The target was a DUF6933 domain-containing protein from Christensenella, possibly a single domain of the full protein, and the binder was a 67-residue minibinder.

Target sequence: MEFGYTIPLQKHVGKRILEYGTERERLFCWDVHAIRLRGQDATLAVNCKNRYTVVLLGMEREWNALHGVLLRGLRSAFSADGFSDEWAARYFARAGEASVTRTHGRREVAFLNRAWEDVLACDMAAIPDSRDQFPLNRAVNSIPCRCAGHEGTGAALERMREDLAAL

Starting binder sequence: MDEEVKGMSNKDQGSFLLAKLMAKMALKIKKSGGKDEKLKKRFENVWKAMTEKERELFDKFLKEELQ

Predicted starting complex, target first:
Amino acid sequence: MEFGYTIPLQKHVGKRILEYGTERERLFCWDVHAIRLRGQDATLAVNCKNRYTVVLLGMEREWNALHGVLLRGLRSAFSADGFSDEWAARYFARAGEASVTRTHGRREVAFLNRAWEDVLACDMAAIPDSRDQFPLNRAVNSIPCRCAGHEGTGAALERMREDLAAL
Amino acid sequence: MDEEVKGMSNKDQGSFLLAKLMAKMALKIKKSGGKDEKLKKRFENVWKAMTEKERELFDKFLKEELQ
């Protein structure tokens, strides 16, 4: 699995990332950004294929620990959206070990930025004192949008369900 | 959110909190006299993505908010 860190996130974790991604299956690629949400630091992770979005409140200062936070956050988000444990296990087994790379391209970053706009527009759904943001994630992932890996407009929630089912 | 959802699975926690959010959103739309078009569109998008159980929870929470 590849986590592409934006330049602002790299600065926040104090680590410059020089490696480009090599994973050809975008479903196993996420671009990750550092944002501010209702006066708190937050991590924004956006799937490079289907634009499925996961928000985690709080920011891990140590970038090696951020991998663990991201992986746990993704598992929790899948569970909250009713994706079966069997689908999640298959996804993470196929995705393999986590690595950190540069972001996965201009198109993927453009969709990350649109997801960020949707997160800010739905910030009334944010829950203080929780790392997981299940209602905010659902609100953002229910918005019909474009993504890099599918034709036309559709909700990222349904597209992630379809992509996980097809594994 | 600690007390209300403590002990729930992630799925049940997500459903509970989402339904609660949607009930508050419905009331905010009502207070706007239906003129907040962005919020109405957001409500509609999320509503389409809700399960039957989540919609039932929404009805429960909306009734509680109207009392």
């Amino acid at each position: 699995m590849e986590f592409g860190y934006t330049i602002p996130l790299q600065k926040h974790v104090g680590k410059r990332i020089l490696e480009y991604g090599t994973e050809r299956e975008r479903l196993f690629c996420w671009d990750v950004h550092a944002i501010r949400l209702r006066g708190q630091d937050a991590t924004l992770a956006v799937n490079c294929k289907n634009r499925y979005t996961v928000v985690l409140l709080g920011m891990e200062r140590e970038w090696n620990a951020l991998h663990g936070v991201l992986l746990r956050g993704l598992r929790s988000a899948f569970s909250a959206d009713g994706f079966s444990d069997e689908w999640a296990a298959r996804y993470f087994a196929r995705a393999g070990e986590a690595s950190v790379t540069r972001t996965h391209g201009r198109r993927e970053v453009a969709f990350l930025n649109r997801a960020w706009e949707d997160v800010l527009a739905c910030d009334m759904a944010a829950i203080p004192d929780s790392r997981d943001q299940f209602p905010l994630n659902r609100a953002v992932n229910s918005i019909p949008c474009r993504c890099a890996g599918h034709e036309g407009t559709g909700a990222a929630l349904e597209r992630m369900r379809e992509d996980l089912a097809a594994l | 959110m600690d007390e209300e959802v403590k002990g729930m699975s992630n799925k049940d926690q997500g459903s509970f909190l989402l339904a609660k959010l949607m009930a508050k959103m419905a009331l905010k739309i009502k207070k706007s006299g239906g003129k907040d078009e962005k919020l109405k569109k957001r409500f509609e998008n999320v509503w389409k993505a809700m399960t039957e159980k989540e919609r039932e929870l929404f009805d429960k929470f909306l009734k509680e908010e109207l009392q």

The site spanned helices and loops of the target. It included nonpolar side chains such as M124, I127, F134, P135 and L157, small residues such as S76, S79, A125 and S142, and the charged D129, R138 and E158. Every structure and binding outcome described here came from a computer model's assessment of the interface, with nothing measured.

## Design 1: K11E and Q13L

With K11E and Q13L, the predicted affinity of the binder for the target fell sharply from that of the starting design. Both positions lay in the binder's first helix, where K11 had rested against the target's G82 and Q13 had only grazed its F134. The variant could not be placed on the target with confidence. Reversing a charge near the target's acidic D81 may have been unfavorable, but the loss could not be assigned to either edit alone.

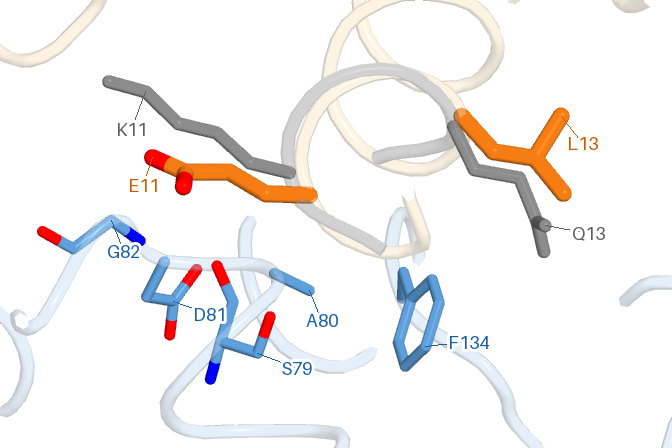
K11E and Q13L are laid onto the earlier pose near target G82 and F134, with old side chains in gray, new ones in orange and target residues in blue. The close-ups each come from a single predicted structure, whose polar contacts are dashed; only those that persist from model to model count as bonds in the text.

## Design 2: L18F and K28M

By the model's reckoning, the variant with L18F and K28M was a weaker binder than the best design so far, still the starting sequence. In the first helix, L18 had packed against the target's R138, while K28 had made glancing contact with its M124. No reliable binding position emerged. A rigid aromatic ring may have fitted less well beside the arginine than leucine did, although the removal of the lysine's charge could also have mattered.

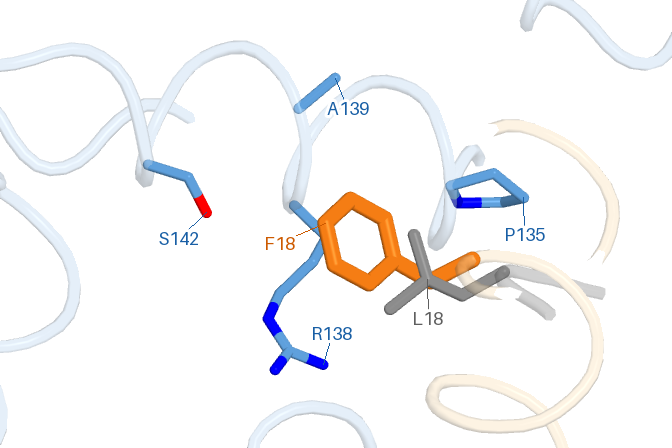
L18F is shown beside target P135, R138, A139 and S142.

## Design 3: R42K and E54F

For R42K with E54F, the computed outcome was a large loss against the best design so far. R42, in the binder's second helix, had hydrogen-bonded to the backbone of target A121 and lain against C122. E54, in the third helix, had formed a salt bridge with target R138. Lysine keeps arginine's charge but has less reach and fewer hydrogen-bond donors, and phenylalanine cannot form a salt bridge. Either could explain why the model found no convincing complex.

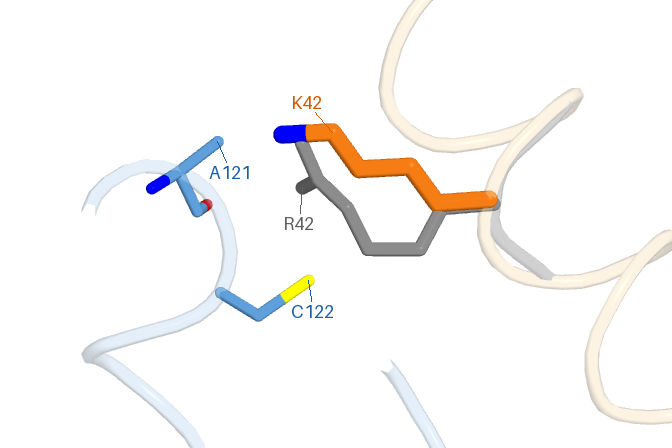
R42K is laid onto the earlier pose beside target A121 and C122.

## Design 4: L17V

With L17V alone, predicted affinity dropped steeply. The binder's L17, in the first helix, had sat against the target's I127 and P135, and with valine there the binding position became uncertain. Valine is also hydrophobic, but it is a carbon shorter and branches next to the backbone. It probably could not fill the same space against this nonpolar patch.

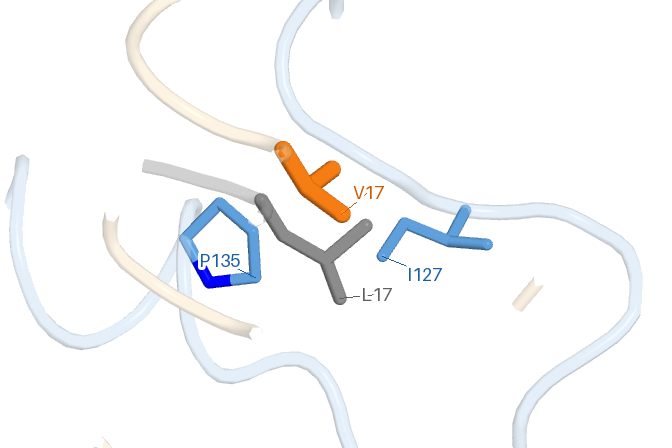
L17V is shown with target I127 and P135.

## Design 5: L17M and E54Y

The model judged the variant with L17M and E54Y a much weaker binder than the best design so far, and could not dock it reliably. Methionine offered the target's I127 and P135 a flexible, unbranched chain in place of leucine's fork. Tyrosine removed the negative charge that had paired with target R138. Because both contacts were altered together, this design did not show whether methionine alone would have been tolerated.

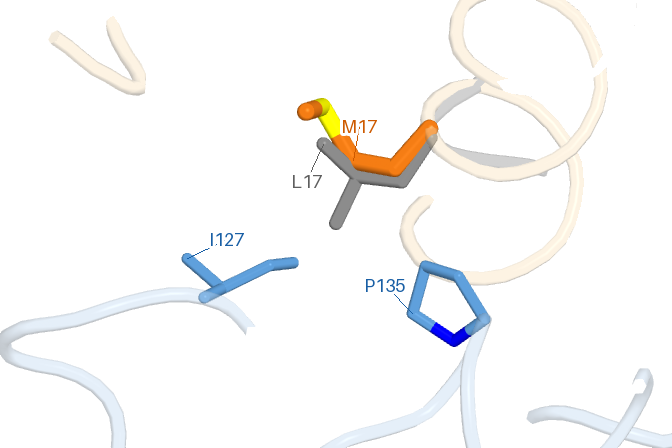
L17M is laid onto the earlier pose next to target I127 and P135.

## Design 6: N10H and E54R

The predicted result of N10H with E54R was a heavy loss. N10, near the start of the binder's first helix, had nestled against the target's S79 and F134, and histidine brought a larger ring to that spot. Arginine at binder position 54 replaced the partner of target R138 with a like charge. Crowding, repulsion or both may have been why no trustworthy complex was obtained.

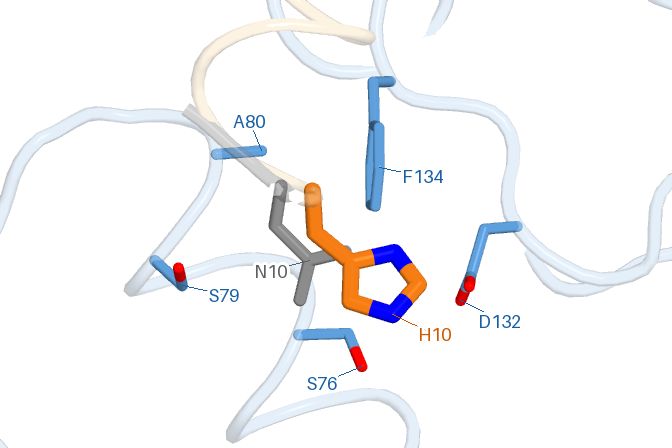
N10H is laid onto the earlier pose among target S76, S79, A80, D132 and F134.

## Design 7: L17I

With L17I, the computed affinity fell far below that of the best design so far. The leucine's packing against target I127 and P135 gave way to an uncertain placement of the whole binder. Isoleucine has the same atoms as leucine, so size and hydrophobicity were unlikely explanations. Like valine, however, it branches next to the backbone and is less favorable in a helix. Together, these single edits suggested that the position depended on leucine's shape.

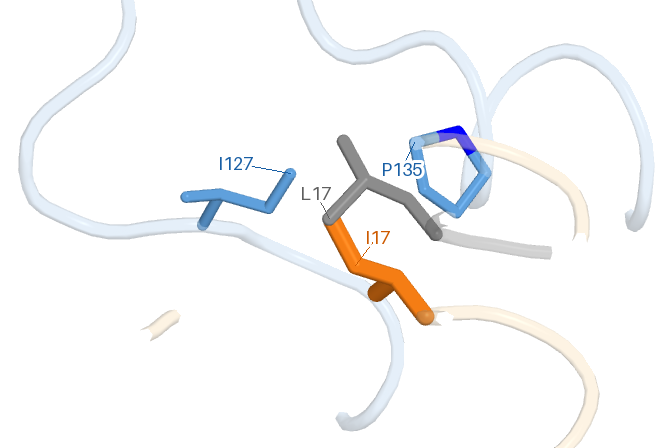
L17I is shown against target I127 and P135.

## Design 8: N10D and M50Q

The variant carrying N10D and M50Q was predicted to bind much more weakly, and its position on the target was unresolved. Aspartate kept the outline of the binder's N10 but put a negative charge beside target S79 and F134, where neither could balance it. M50, in a binder loop, had only brushed target R138, though it may have helped hold the binder's own helices together. The two effects could not be separated.

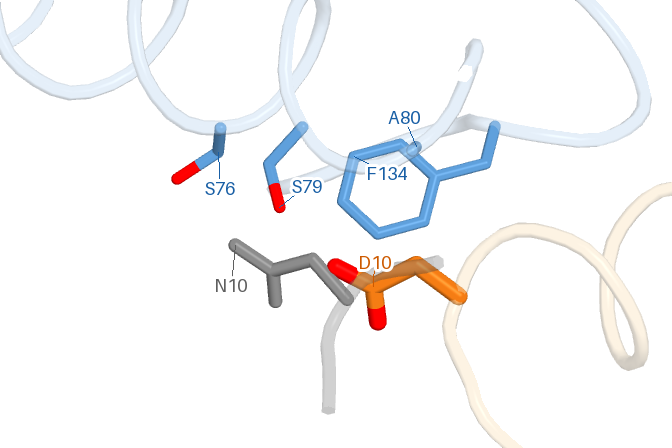
N10D is shown near target S76, S79, A80 and F134.

## Design 9: N45S

Against the best design so far, N45S gave a large computed loss. N45, in the binder's second helix, had leaned on the target's S142, and the serine variant had no dependable bound arrangement. The shorter side chain may have left a gap, but that modest contact did not readily explain so large an effect.

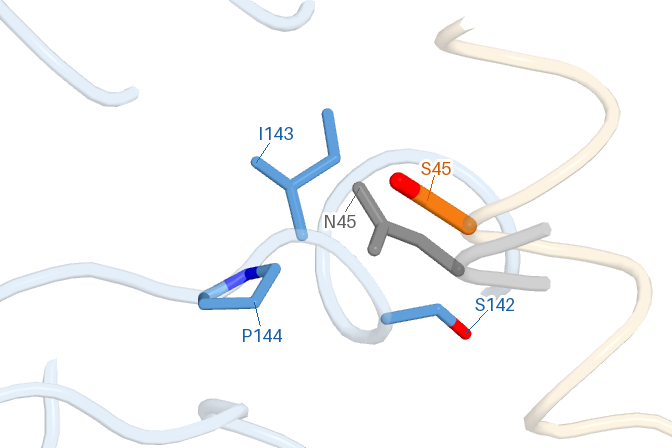
N45S is shown beside target S142, I143 and P144.

## Design 10: L18W and A49L

With L18W and A49L, predicted affinity fell. The tryptophan extended the binder's contact at position 18 from target R138 to P135 and A139. In the second helix, A49 had only skimmed target R138, S142 and L157, whereas leucine packed against S142, L157 and E158. The binder's Q13 also settled onto target F134, but its V46 lost contact with A139.

The tryptophan may have displaced V46, although neither edit was tested alone. Broader contact at the edited positions did not amount to a better interface, and the starting design remained the best.

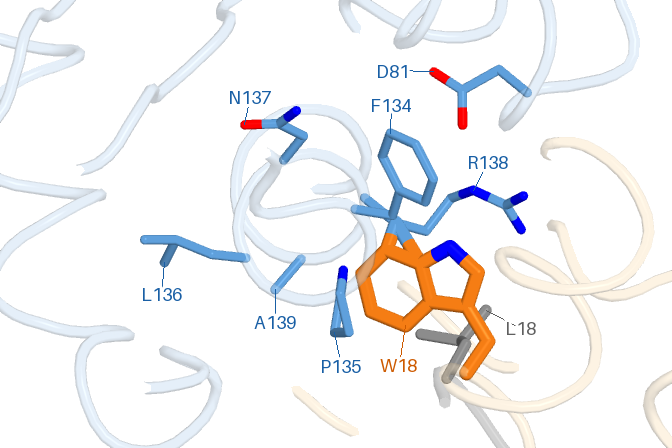
L18W is shown with nearby target residues including P135, R138 and A139.

## Design 11: L21F and A49N

By the model's reckoning, the variant with L21F and A49N was a much stronger binder than the best design so far. L21, in the first helix, had packed against target A125, and phenylalanine reached M124 and P135 as well. N49 lay against target L157 and made a backbone hydrogen bond to R138. Elsewhere, the binder's N10 gained a hydrogen bond to target S76, and Q13 packed against F134.

A broad ring plausibly suited the nonpolar surface around A125, and the distant changes suggested that the first helix had seated more closely. The gain nevertheless belonged to the pair, and both edits were carried forward.

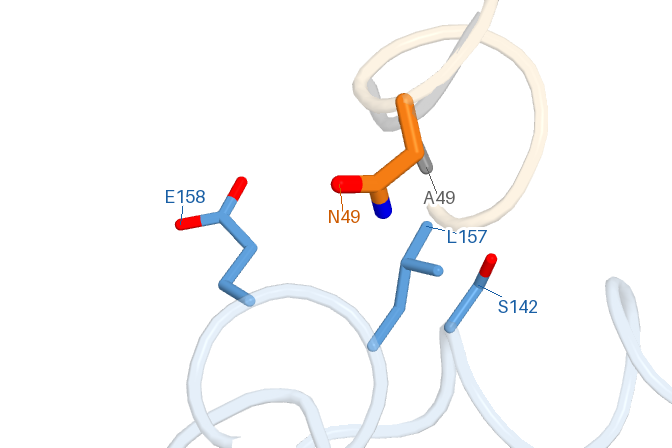
A49N is shown near target S142, L157 and E158.

## Design 12: E54Q

The computed outcome for E54Q, compared with the new best design, was a loss. Glutamine is about the size of glutamate but uncharged. The salt bridge to target R138 disappeared, Q54 hydrogen-bonded to the backbone of target S142, and the binder took up a different pose. This single edit gave the clearest indication that the negative charge helped to position the binder.

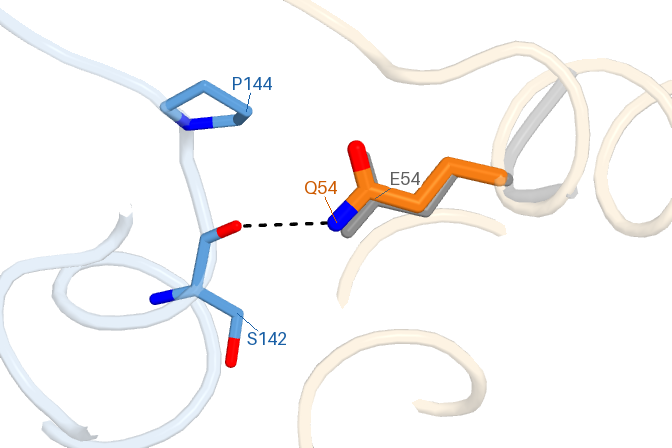
E54Q is shown near target S142 and P144, with the old binder laid onto the new pose.

## Design 13: M1V and E54Y

With M1V and E54Y, modelled affinity declined greatly, and no credible complex was found. The binder's M1, in its terminal loop, had begun against target I127 and by this stage shared a backbone-to-backbone hydrogen bond with D129. Valine could in principle have kept that bond, whereas tyrosine could not keep the salt bridge to target R138. The lost charge was therefore a plausible cause, though a contribution from M1V was not excluded.

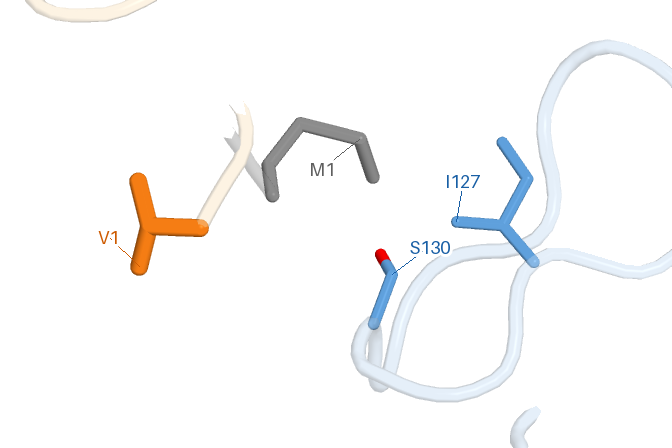
M1V is laid onto the earlier pose near target I127 and S130.

## Design 14: G14D and L18F

The model rated the variant with G14D and L18F a far weaker binder than the best design so far, and left its placement in doubt. G14, in the binder's first helix, had lightly touched target A80 and F134. Aspartate added bulk and charge where there had been no side chain, while phenylalanine again replaced the leucine against target R138. Every design with an aromatic residue at position 18 had fared worse, but always alongside another edit.

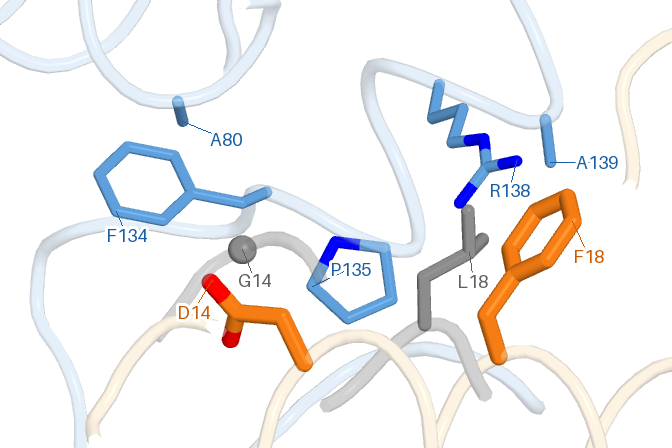
G14D and L18F are shown with target A80, F134, P135, R138 and A139.

## Design 15: N10S

For N10S, the predicted outcome was a gain over the best design so far. The binder's N10 had hydrogen-bonded to target S76 and packed against S76, S79 and F134. Serine kept only the packing against S76 and F134, and the neighboring K11 lost its contact with target G82.

The contacts thus did not explain the improvement. A small, neutral residue may simply have fitted the start of the helix better, which would be consistent with the poor results of the designs containing histidine or aspartate there. N10S was retained.

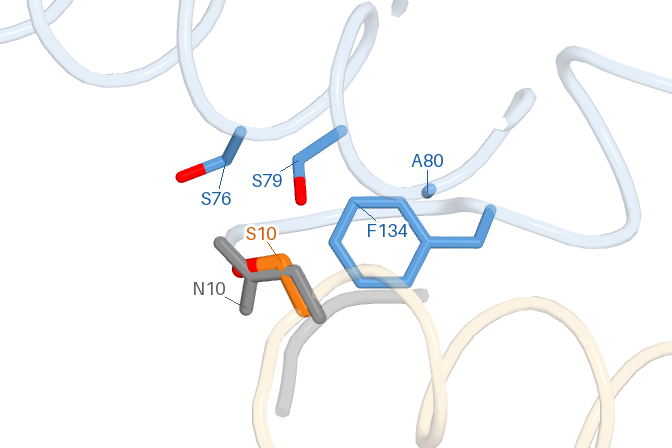
N10S is shown beside target S76, S79, A80 and F134.

## Design 16: M50D and E54Q

With M50D and E54Q, predicted affinity fell a long way, and the binder could not be positioned with any certainty. E54Q again removed the charge paired with target R138. M50D introduced a carboxylate in the binder loop that had just touched the same arginine, but this did not rescue the design. A salt bridge depends on geometry as well as charge, and losing the methionine may have carried its own cost.

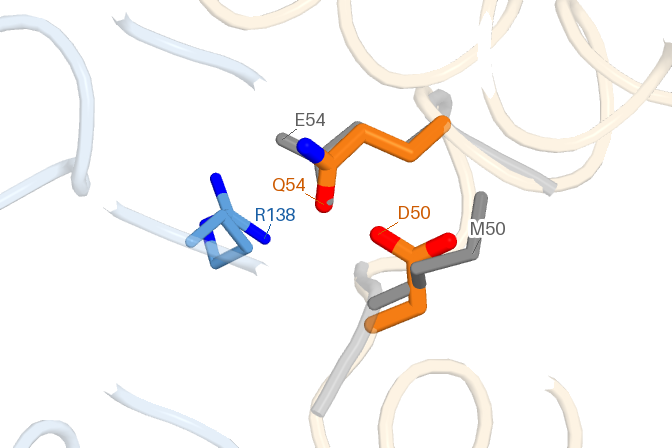
M50D and E54Q are laid onto the earlier pose around target R138.

## Design 17: S10E and F21Q

The variant with S10E and F21Q was computed to be a much poorer binder than the best design so far. Glutamate put a longer, charged chain where the binder's serine had met target S76 and F134. Glutamine replaced the ring covering target M124, A125 and P135 with a polar group. No well-defined complex resulted, and either mismatch could have been responsible.

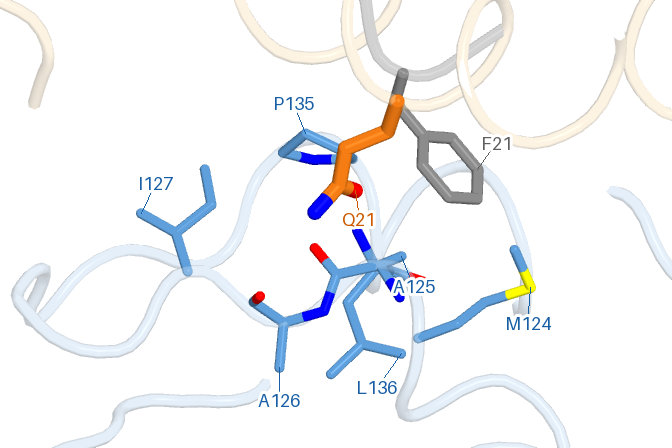
F21Q is laid onto the earlier pose among target residues including M124, A125 and P135.

## Design 18: K11H and N49Y

The modelled outcome for K11H with N49Y was a gain over the best design so far. The binder's H11 kept the backbone hydrogen bond to target S79 that K11 had by then formed. N49 had been left packing against target L157 alone, whereas tyrosine spread across S142, A155, L157 and E158. A ring with a polar tip plausibly suited this mixed surface. The visible change was at position 49, but without separate variants the credit remained shared, and both edits were kept.

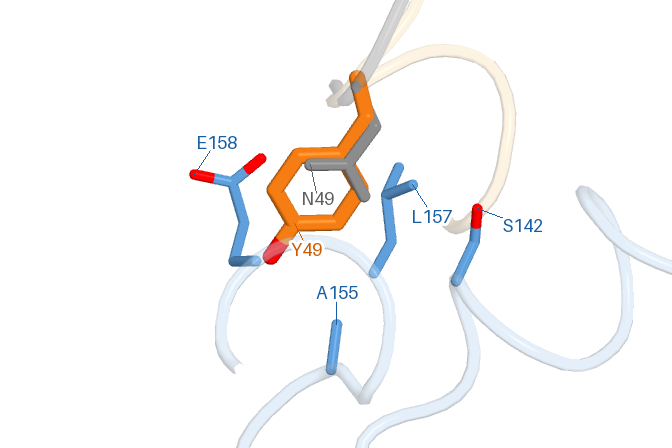
N49Y is shown with target S142, A155, L157 and E158.

## What the predictions favored

Design 18 was the best overall, with a confidently modelled interface and much stronger predicted binding than the start. Its net edits were N10S, K11H, L21F and A49Y.

Final binder sequence: MDEEVKGMSSHDQGSFLLAKFMAKMALKIKKSGGKDEKLKKRFENVWKYMTEKERELFDKFLKEELQ

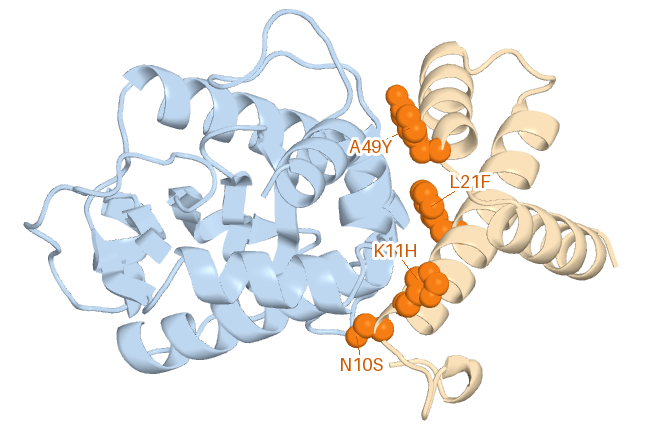
The final complex is shown with the target in pale blue, the binder in pale orange and side chains that differ from the start as orange spheres.

Along the binder's first helix, the predictions favored a small, neutral serine at position 10 against target S76 and F134, and leucine at 17 against I127 and P135. The best design also had leucine at 18 against target R138 and a phenylalanine at 21 over M124, A125 and P135. In the second helix, it kept R42 at the backbone of target A121, N45 against S142 and V46 against A139, with tyrosine at 49 covering the surface around L157. In the third, the predictions consistently favored a negatively charged glutamate at 54 opposite target R138.

The clearest changes to avoid, each predicted to weaken binding on its own, were valine or isoleucine at binder position 17, serine at 45 and removal of the charge at 54. Paired edits argued more tentatively against bulky or acidic residues at 10, aspartate at 14, aromatic rings at 18 and a polar residue at 21.